# Binding an arginine-rich patch on a GCN5-related N-acetyltransferase: a worked minibinder example

The chemical problem here is a surface that is mostly positive but not uniformly so. Arginines crowd the site, a few acidic residues sit among them, and aromatic and greasy side chains lie between the charges. A loop adds exposed backbone that can form hydrogen bonds. A binder has to pair with the charge, cover the greasy parts, and avoid burying a polar group without a partner.

The target is a GCN5-related N-acetyltransferase from Alphaproteobacteria, possibly one domain of it. Enzymes of this family typically transfer an acetyl group from acetyl-CoA. The binder is a 76-residue helical minibinder.

Every structure and outcome below comes from computation; no assay has tested any of them.

Target sequence: MESGDRPAAEARWLKLTRKSLPAVARARRWPVEADHCFQRIFLDTACDGVWYDRIPGRPAYAHADRALLDRAIALAEAALADEVDLAALNRRSLTWRRKRTVPLTGS

Starting binder: SAFERLERAFGPRLAAYMREYARNIRDFPESERKTSYRSGFRDFLSFRGIEISDEEFRARLAELAEIVDEILEEEQ

Backbone model:
């Protein structure tokens, strides 16, 4: 993907999380179907923890370093291909957040 | 209903998202659910590039969390 530029990567990420994955969620009996849930799951998984500890700006996908964004895209593509256990990734993401005391505000 | 109040106060997209989020963590202890609602709301704002002050974030979150808990209670 050396020739893929940043806007193309972001567009792919948004298509996957906002269109492709929600479209199959019900048939796959996934615990989530909202685009924000997919974005959480794959960014957290790519970060190996809650994504706002690693991504300095908003919106998150625009401020993730390229390697991180590429990992998140690869995870989303694998989920669309039914090659990962999406429910397990969802539960792990939620478990990391269960133990957080406070997300930092922009103060 | 509590869901209809959430829709009116925050719009249908955020309301549906937070209800789904809450359902996925209904088995968490109450204190951990409250912490998780904060991260869920921050996700929504961040993924859409919405910036608000810390004070507005806290106020909106408090309102949101109250309604979301009512939704879960109504579903019991």
């Amino acid at each position: 993907m050396e020739s893929g530029d940043r806007p193309a990567a972001e567009a792919r990420w948004l298509k996957l999380t906002r269109k492709s994955l929600p479209a199959v969620a019900r048939a796959r009996r996934w615990p989530v179907e909202a685009d924000h849930c997919f974005q959480r799951i794959f960014l957290d998984t790519a970060c190996d923890g809650v994504w706002y500890d690693r991504i300095p700006g908003r919106p998150a996908y625009a401020h993730a370093d390229r390697a991180l964004l590429d990992r998140a895209i690869a995870l989303a593509e694998a989920a669309l291909a039914d090659e990962v256990d999406l429910a397990a990734l969802n539960r792990r993401s939620l478990t990391w957040r269960r133990k957080r005391t406070v997300p930092l505000t922009g103060s | 209903s509590a869901f209809e109040r959430l829709e009116r106060a925050f719009g249908p997209r955020l309301a549906a998202y937070m209800r789904e989020y809450a359902r996925n963590i209904r088995d968490f202890p109450e204190s951990e659910r409250k912490t998780s609602y904060r991260s869920g709301f921050r996700d929504f704002l961040s993924f859409r590039g919405i910036e608000i002050s810390d004070e507005e974030f806290r106020a909106r979150l408090a309102e949101l969390a109250e309604i979301v808990d009512e939704i879960l209670e109504e579903e019991q």

On the target, Arg18, Arg40, Arg58, Arg97, Arg98 and Arg100 supply positive charge, Glu33 and Asp35 supply negative charge, and Trp51, Tyr52 and Leu94 offer nonpolar surface. The binder meets them mainly with helices 2 and 3, while helix 4 reaches the loop around Thr105. Each variant is compared with the reference, meaning the best design so far, which at first is the starting binder.

## 1. Asp54Glu

This mutation lengthens an acidic side chain on binder helix 4, and the variant scores about level with the reference, which stays in place. Asp54 has only marginal contact with target Thr105, Gly106 and Ser107. Glu54 rests against target Leu104 instead. The charge is unchanged and neither residue finds a strong partner, which probably explains the flat result.

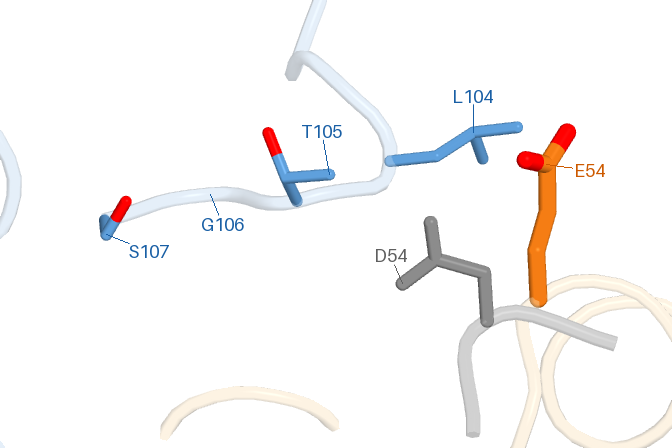
Close-up of Asp54Glu beside target Leu104, Thr105, Gly106 and Ser107, with the old side chain gray, the new one orange and the target's residues blue. The close-ups each come from a single predicted structure, whose polar contacts are dashed; the discussion ignores those that don't recur across predictions.

## 2. Arg42Tyr

Here a positive side chain on binder helix 3 becomes an aromatic one. The variant far outperforms the reference in silico and becomes the new reference. Arg42 lies against target Tyr52 but also sits close to target Arg58, a like charge. Tyr42 touches target Trp51, Tyr52, Val102 and Pro103, and hydrogen-bonds to Arg58. The likely reason is that an aromatic ring suits this largely nonpolar pocket better than a second positive charge near Arg58.

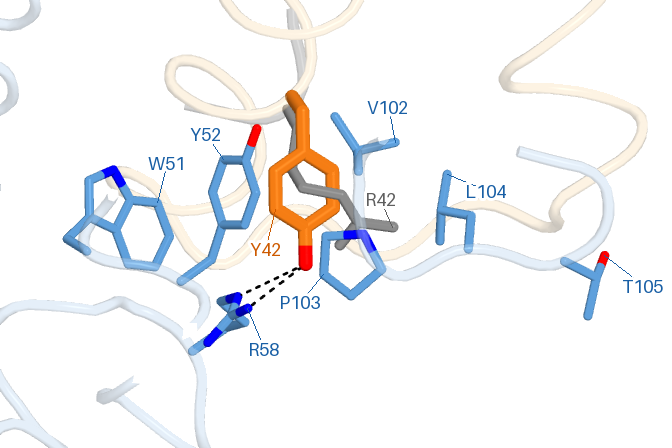
Close-up of Arg42Tyr with target Trp51, Tyr52, Arg58, Val102, Pro103, Leu104 and Thr105.

## 3. Ser39Glu

This mutation places a negative charge on binder helix 3, facing target arginines. The variant is predicted to destabilize the complex strongly, so the reference stays. Ser39 hydrogen-bonds to target Tyr52 and Arg97. Glu39 keeps the bond to Tyr52, gains a salt bridge with Arg100, and touches Arg97 and Leu104 as well. On paper that is a richer set of contacts, and it doesn't explain the large drop. Some small contacts elsewhere disappear, including that of binder Asn24 with target Pro31, but they are weak evidence for a cause.

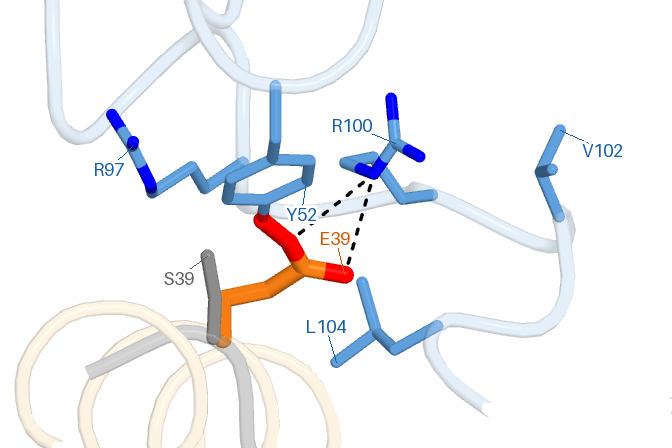
Close-up of Ser39Glu with target Tyr52, Arg97, Arg100, Val102 and Leu104.

## 4. Phe47Val/Phe57Leu

Two aromatic residues shrink together, one on helix 3 and one on helix 4. The variant scores far below the reference, which is kept. Phe47 is a broad contact, touching target His36, Gln39, Arg40, Leu43, Trp51 and Ala60; Val47 retains only His36, Gln39 and Trp51. Phe57 touches target Val102 and Leu104, and Leu57 keeps just Leu104. Lost nonpolar contact is the probable reason, though the pair can't show how much each position contributes.

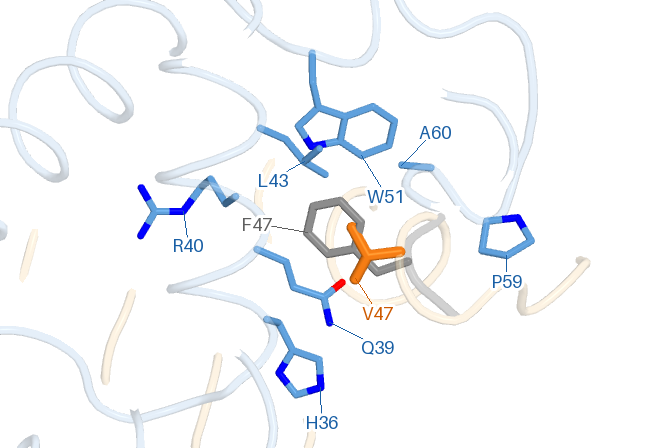
Close-up of Phe47Val with target His36, Gln39, Arg40, Leu43, Trp51, Pro59 and Ala60.

## 5. Arg48Asp

This mutation reverses a charge near the end of helix 3. The variant outperforms the reference in silico and replaces it. In the reference, Arg48 touches target His36 and hydrogen-bonds to it. Asp48 does both and adds a salt bridge with target Arg18. That new pairing of opposite charges is the likely gain, and it seems to outweigh the loss of hydrogen bonds from binder Tyr42 and Ser46 to target Arg58.

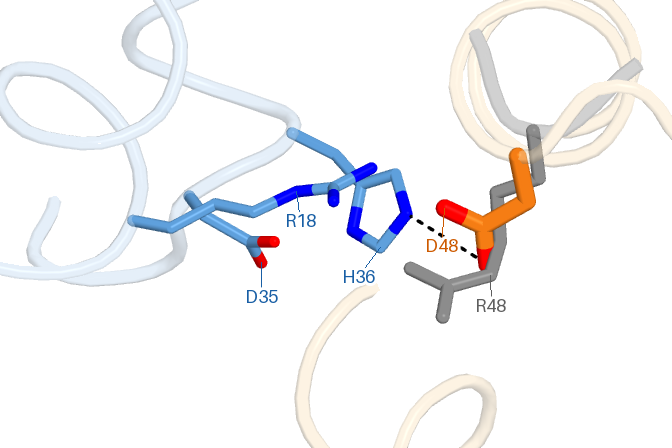
Close-up of Arg48Asp with target Arg18, Asp35 and His36.

## 6. Tyr42Thr

Position 42 changes again, this time from an aromatic residue to a small polar one. The variant scores below the reference, which stays. Tyr42 touches target Trp51, Tyr52, Arg58, Val102 and Pro103, and hydrogen-bonds to the backbone of Pro103. Thr42 reaches only Tyr52 and Val102. Threonine carries no charge to clash with Arg58, so the shortfall probably reflects its smaller size and missing ring.

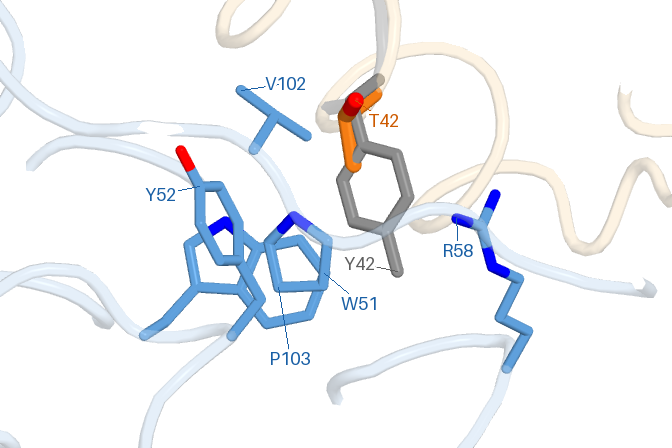
Close-up of Tyr42Thr with target Trp51, Tyr52, Arg58, Val102 and Pro103.

## 7. Leu45Ala

This mutation trims a nonpolar side chain on helix 3. The variant is predicted to destabilize the complex strongly, and the reference is retained. Neither Leu45 nor Ala45 has more than marginal contact with the target, at Arg58. Binder Tyr42 and Ser46 both lose their contact with Arg58, but direct contacts don't account for so large a drop. One possibility is that Leu45 helps hold the binder's own fold together, which a list of interface contacts wouldn't reveal.

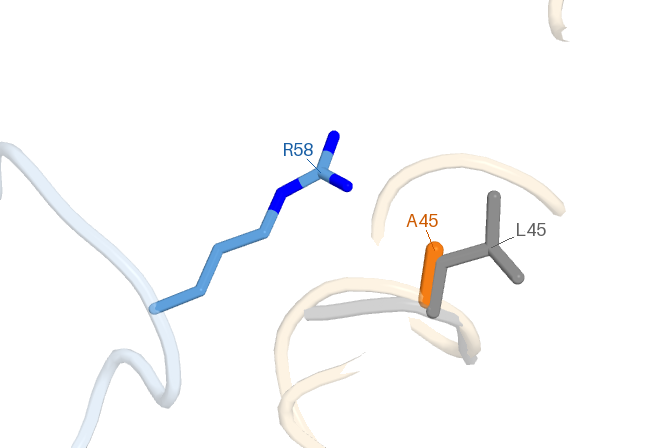
Close-up of Leu45Ala with target Arg58.

## 8. Glu51Tyr

An acidic loop residue after helix 3 becomes aromatic. The variant ranks about even with the reference, so nothing is carried forward. Glu51 has little contact with target Arg58, whereas Tyr51 lies against it and hydrogen-bonds to its backbone. Meanwhile, binder Tyr42 loses its contact with Arg58 and its hydrogen bond to the backbone of Pro103. The local gain may simply be offset by these losses.

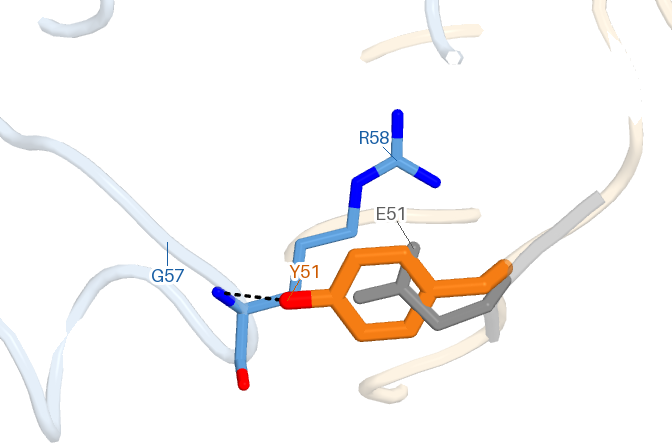
Close-up of Glu51Tyr with target Gly57 and Arg58.

## 9. Arg38Lys

This mutation swaps one positive side chain for another on helix 3. The variant is predicted to be neither better nor worse to any clear degree, and the reference stands. Arg38 and Lys38 both rest against target Val102. With charge and main contact preserved, a flat result is unsurprising.

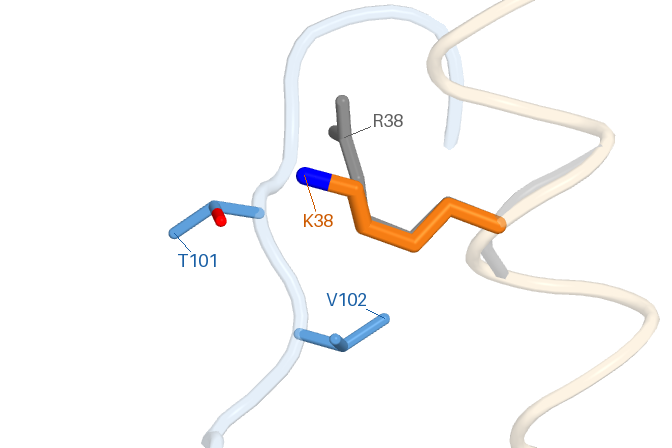
Close-up of Arg38Lys with target Thr101 and Val102.

## 10. Ser46Gln

A small polar residue on helix 3 becomes a longer polar one. The variant underperforms the reference in silico, and the reference is kept. Both residues touch target Trp51 and Arg58, and Gln46 also hydrogen-bonds to Arg58. Elsewhere, binder Tyr42 loses its contact with Arg58 and its hydrogen bond to the backbone of Pro103. The added bulk may disturb its neighbors, so that the extra bond doesn't pay for itself.

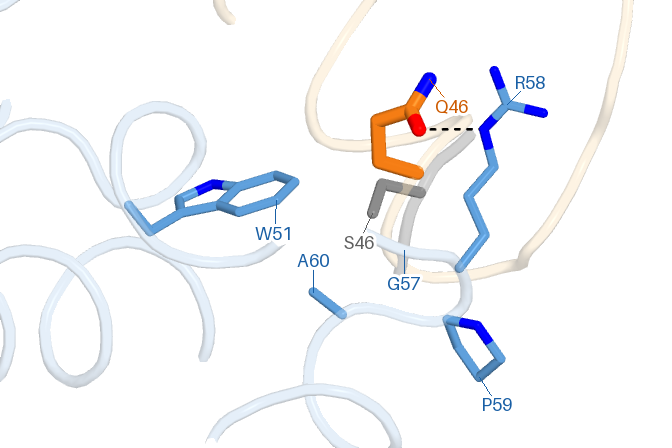
Close-up of Ser46Gln with target Trp51, Gly57, Arg58, Pro59 and Ala60.

## 11. Glu20Ile

This mutation turns an acidic residue on helix 2 into a greasy one. The variant scores level with the reference, which remains. Glu20 hydrogen-bonds to the backbone of target Glu33 and Ala34, yet its charge sits close to that of Glu33. Ile20 gives up those bonds and the repulsion together, while keeping contact with target Val32 and Glu33. The two effects plausibly cancel.

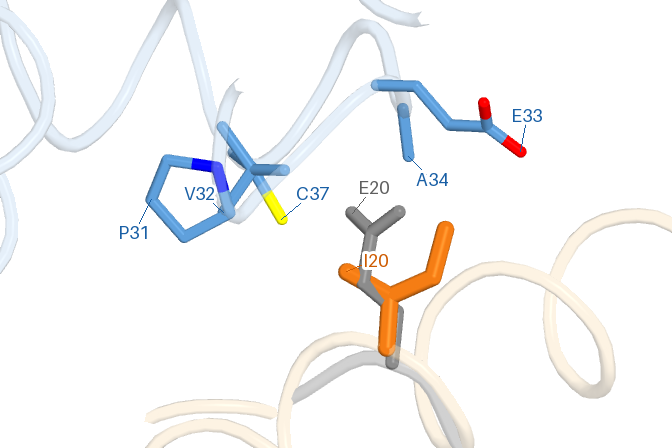
Close-up of Glu20Ile with target Pro31, Val32, Glu33, Ala34 and Cys37.

## 12. Ser36Met/Ser39Glu

Two serines on helix 3 change together, one to a long nonpolar residue and one to an acid. The variant scores above the reference and takes its place. Ser36 is only at the edge of target Arg97 and Arg98; Met36 covers both and reaches Leu94. Glu39 keeps the hydrogen bond to target Tyr52 and forms a salt bridge with Arg97. Added nonpolar cover and paired charge both fit the improvement, but this variant can't divide the credit. Ser39Glu did badly earlier without Met36, though that reference also lacked Asp48.

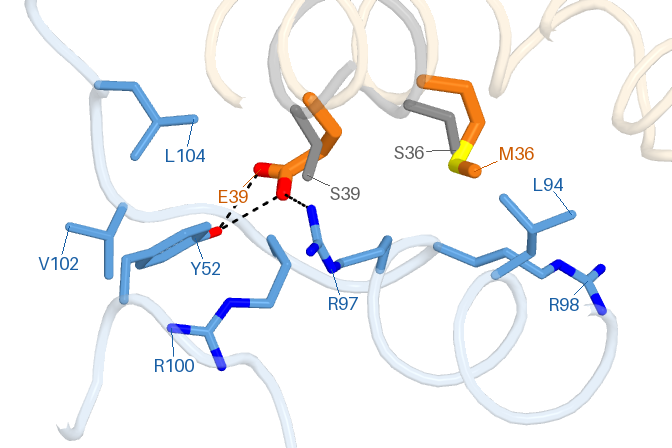
Close-up of Ser36Met and Ser39Glu with target Tyr52, Leu94, Arg97, Arg98, Arg100, Val102 and Leu104.

## 13. Tyr17Leu/Phe57Ala

Two aromatic residues, on helices 2 and 4, are cut back. The variant scores far below the reference, which is retained. Tyr17 touches target Ala34, His36 and Cys37, while Leu17 keeps only His36. Phe57 touches target Leu104, and Ala57 has no lasting contact with the target. Lost contact area is the likely cause, but the shares of the two positions remain unknown.

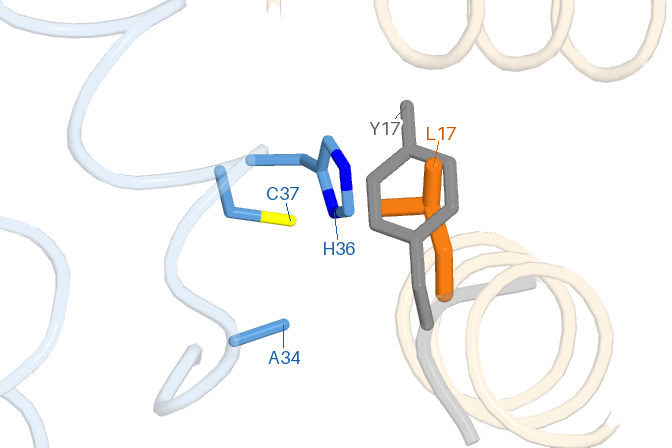
Close-up of Tyr17Leu with target Ala34, His36 and Cys37.

## 14. Ile52Leu

This mutation exchanges two nonpolar residues of similar size in the loop before helix 4. The variant is on a par with the reference, and no change is adopted. Neither Ile52 nor Leu52 makes a lasting contact with the target. A conservative swap away from the interface would be expected to do little.

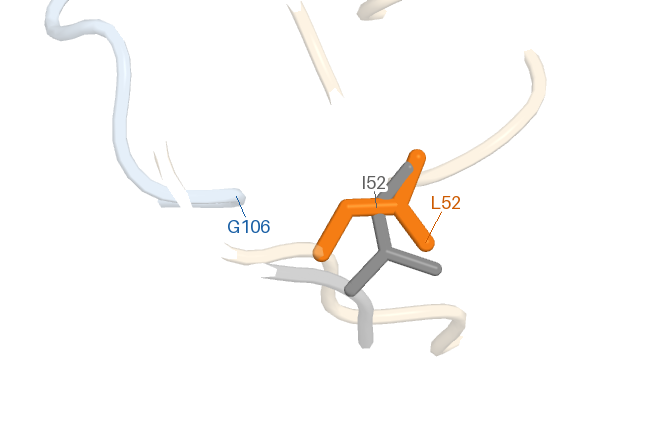
Close-up of Ile52Leu with target Gly106.

## 15. Thr35Glu

A small polar residue on helix 3 becomes acidic, close to several target arginines. The variant is predicted to destabilize the complex, so the reference stays. Thr35 only grazes target Arg97, Arg98 and Arg100. Glu35 settles against target Thr101 and forms no salt bridge, while binder Met36 loses its contact with Arg97. The new charge apparently goes unpaired, which may be why it doesn't help.

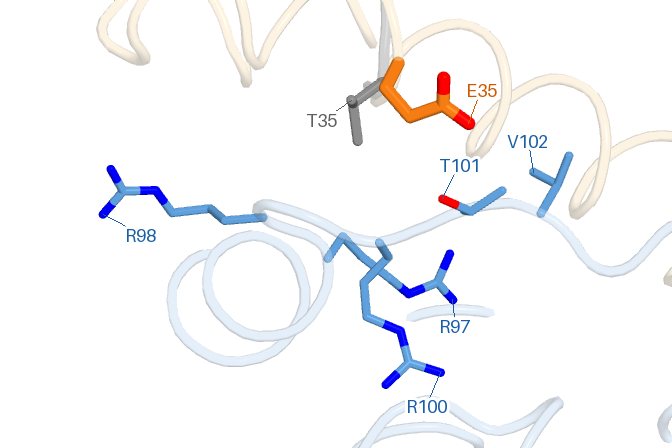
Close-up of Thr35Glu with target Arg97, Arg98, Arg100, Thr101 and Val102.

## 16. Ser31Glu/Asp54Glu

One mutation adds an acid at the start of helix 3; the other lengthens the acid on helix 4. The variant neither gains nor loses appreciably in silico, and the reference holds. Residue 31 has no lasting target contact in either form. Asp54 touches target Thr105 and hydrogen-bonds to Ser107, and Glu54 loses both. That the score hardly moves suggests these contacts at the rim count for little.

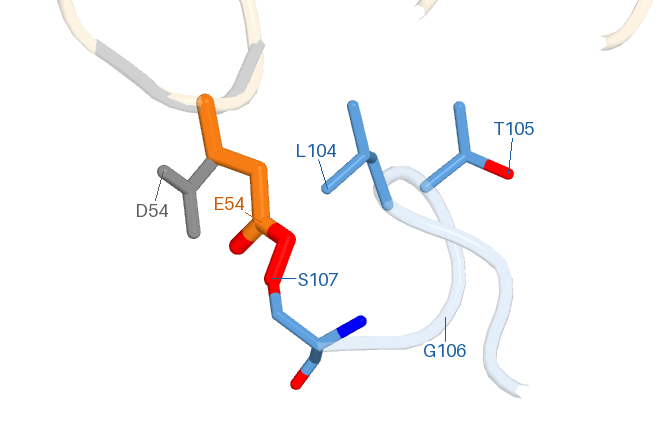
Close-up of Asp54Glu with target Leu104, Thr105, Gly106 and Ser107.

## 17. Glu39Ser

This mutation restores the original serine at position 39 while Met36 stays. The variant scores far below the reference, which is kept. Glu39 has a salt bridge with target Arg97, a hydrogen bond to Tyr52, and contact with Arg100. Ser39 hydrogen-bonds to Tyr52 and Arg97 but loses the salt bridge. In this setting, the paired charge is probably what matters. The result isolates Glu39 as favorable alongside Met36 and Asp48, in contrast to its earlier failure without them.

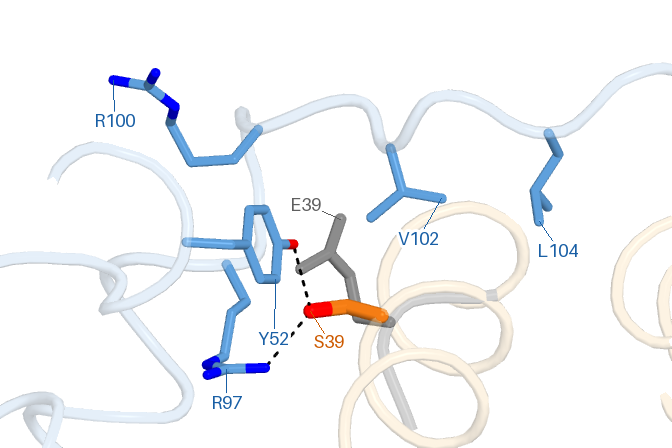
Close-up of Glu39Ser with target Tyr52, Arg97, Arg100, Val102 and Leu104.

## 18. Ser46Leu

The small polar residue at position 46 becomes a larger, greasy one. The variant is predicted to destabilize the complex strongly, leaving the reference unchanged. Ser46 touches target Trp51, hydrogen-bonds to Arg58, and shares a backbone-to-backbone hydrogen bond with Ala60. Leu46 touches Trp51, Tyr52 and Arg58 but has neither hydrogen bond. Since the larger Gln46 also scored lower, bulk is probably unwelcome here, and losing polarity may make matters worse.

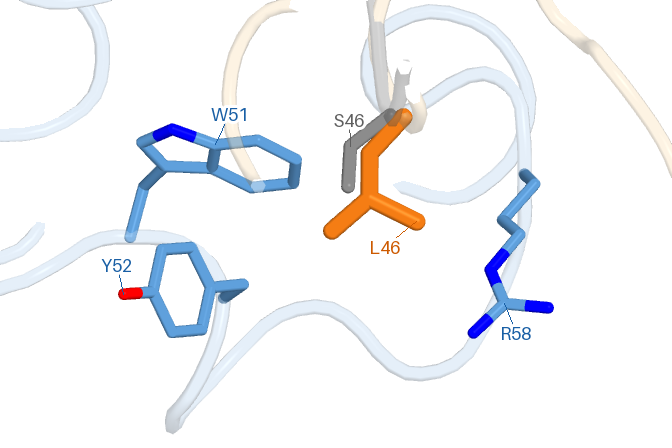
Close-up of Ser46Leu with target Trp51, Tyr52 and Arg58.

## 19. Arg38Asn

A long positive residue on helix 3 becomes a short neutral one. The variant matches the reference closely, and the reference stays. Arg38 hydrogen-bonds to the backbone of target Arg100 and touches Leu104; Asn38 touches Val102 instead. With Lys38 also neutral in effect, neither the charge nor the length of this side chain seems critical.

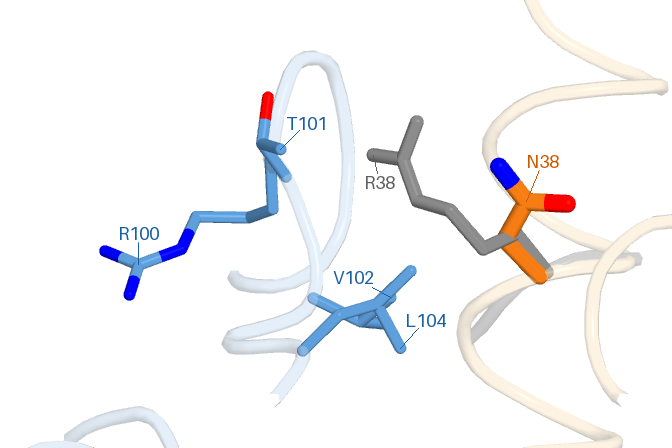
Close-up of Arg38Asn with target Arg100, Thr101, Val102 and Leu104.

## The final design

The best design overall is the one from variant 12. It differs from the starting binder by Ser36Met, Ser39Glu, Arg42Tyr and Arg48Asp, and it scores far above that start in silico.

Final binder: SAFERLERAFGPRLAAYMREYARNIRDFPESERKTMYREGFYDFLSFDGIEISDEEFRARLAELAEIVDEILEEEQ

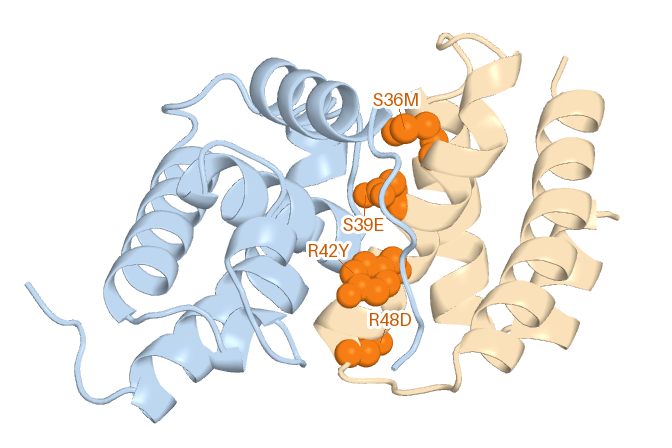
The whole final complex, with the target pale blue, the binder pale orange, and the side chains that differ from the start shown as orange spheres.

## What this target wants from a binder

The predictions favor a helix 3 that alternates nonpolar cover with well-placed negative charge. Position 42 wants an aromatic residue against target Trp51 and Tyr52: tyrosine scores above both arginine and threonine there. Position 48 favors aspartate, which can pair with target Arg18 while still meeting His36.

Position 39 favors glutamate, but only in context. It is predicted to help alongside Met36 and Asp48 and to hurt when both are absent, and which of the two matters is untested. Met36 offers plausible nonpolar cover over Leu94, Arg97 and Arg98, though its own contribution was never isolated.

Large nonpolar contacts look worth keeping at Tyr17, Phe47 and Phe57. The evidence comes from paired mutations, so the weight of each is uncertain. Leu45 should also stay, even though its target contacts don't say why. Position 46 favors a small polar residue, with both glutamine and leucine scoring lower.

Other positions look forgiving. Arg38 accepts lysine or asparagine, Glu20 accepts isoleucine, and the single changes tried at 51, 52 and 54 make little difference.

The main things to avoid are positive charge beside target Arg58, extra bulk at position 46, and the assumption that any acid near an arginine will help. Glu35 finds no partner and scores lower, and Glu39 first fails even with a salt bridge. On this surface, the predictions reward a charge for its surroundings as much as for its sign.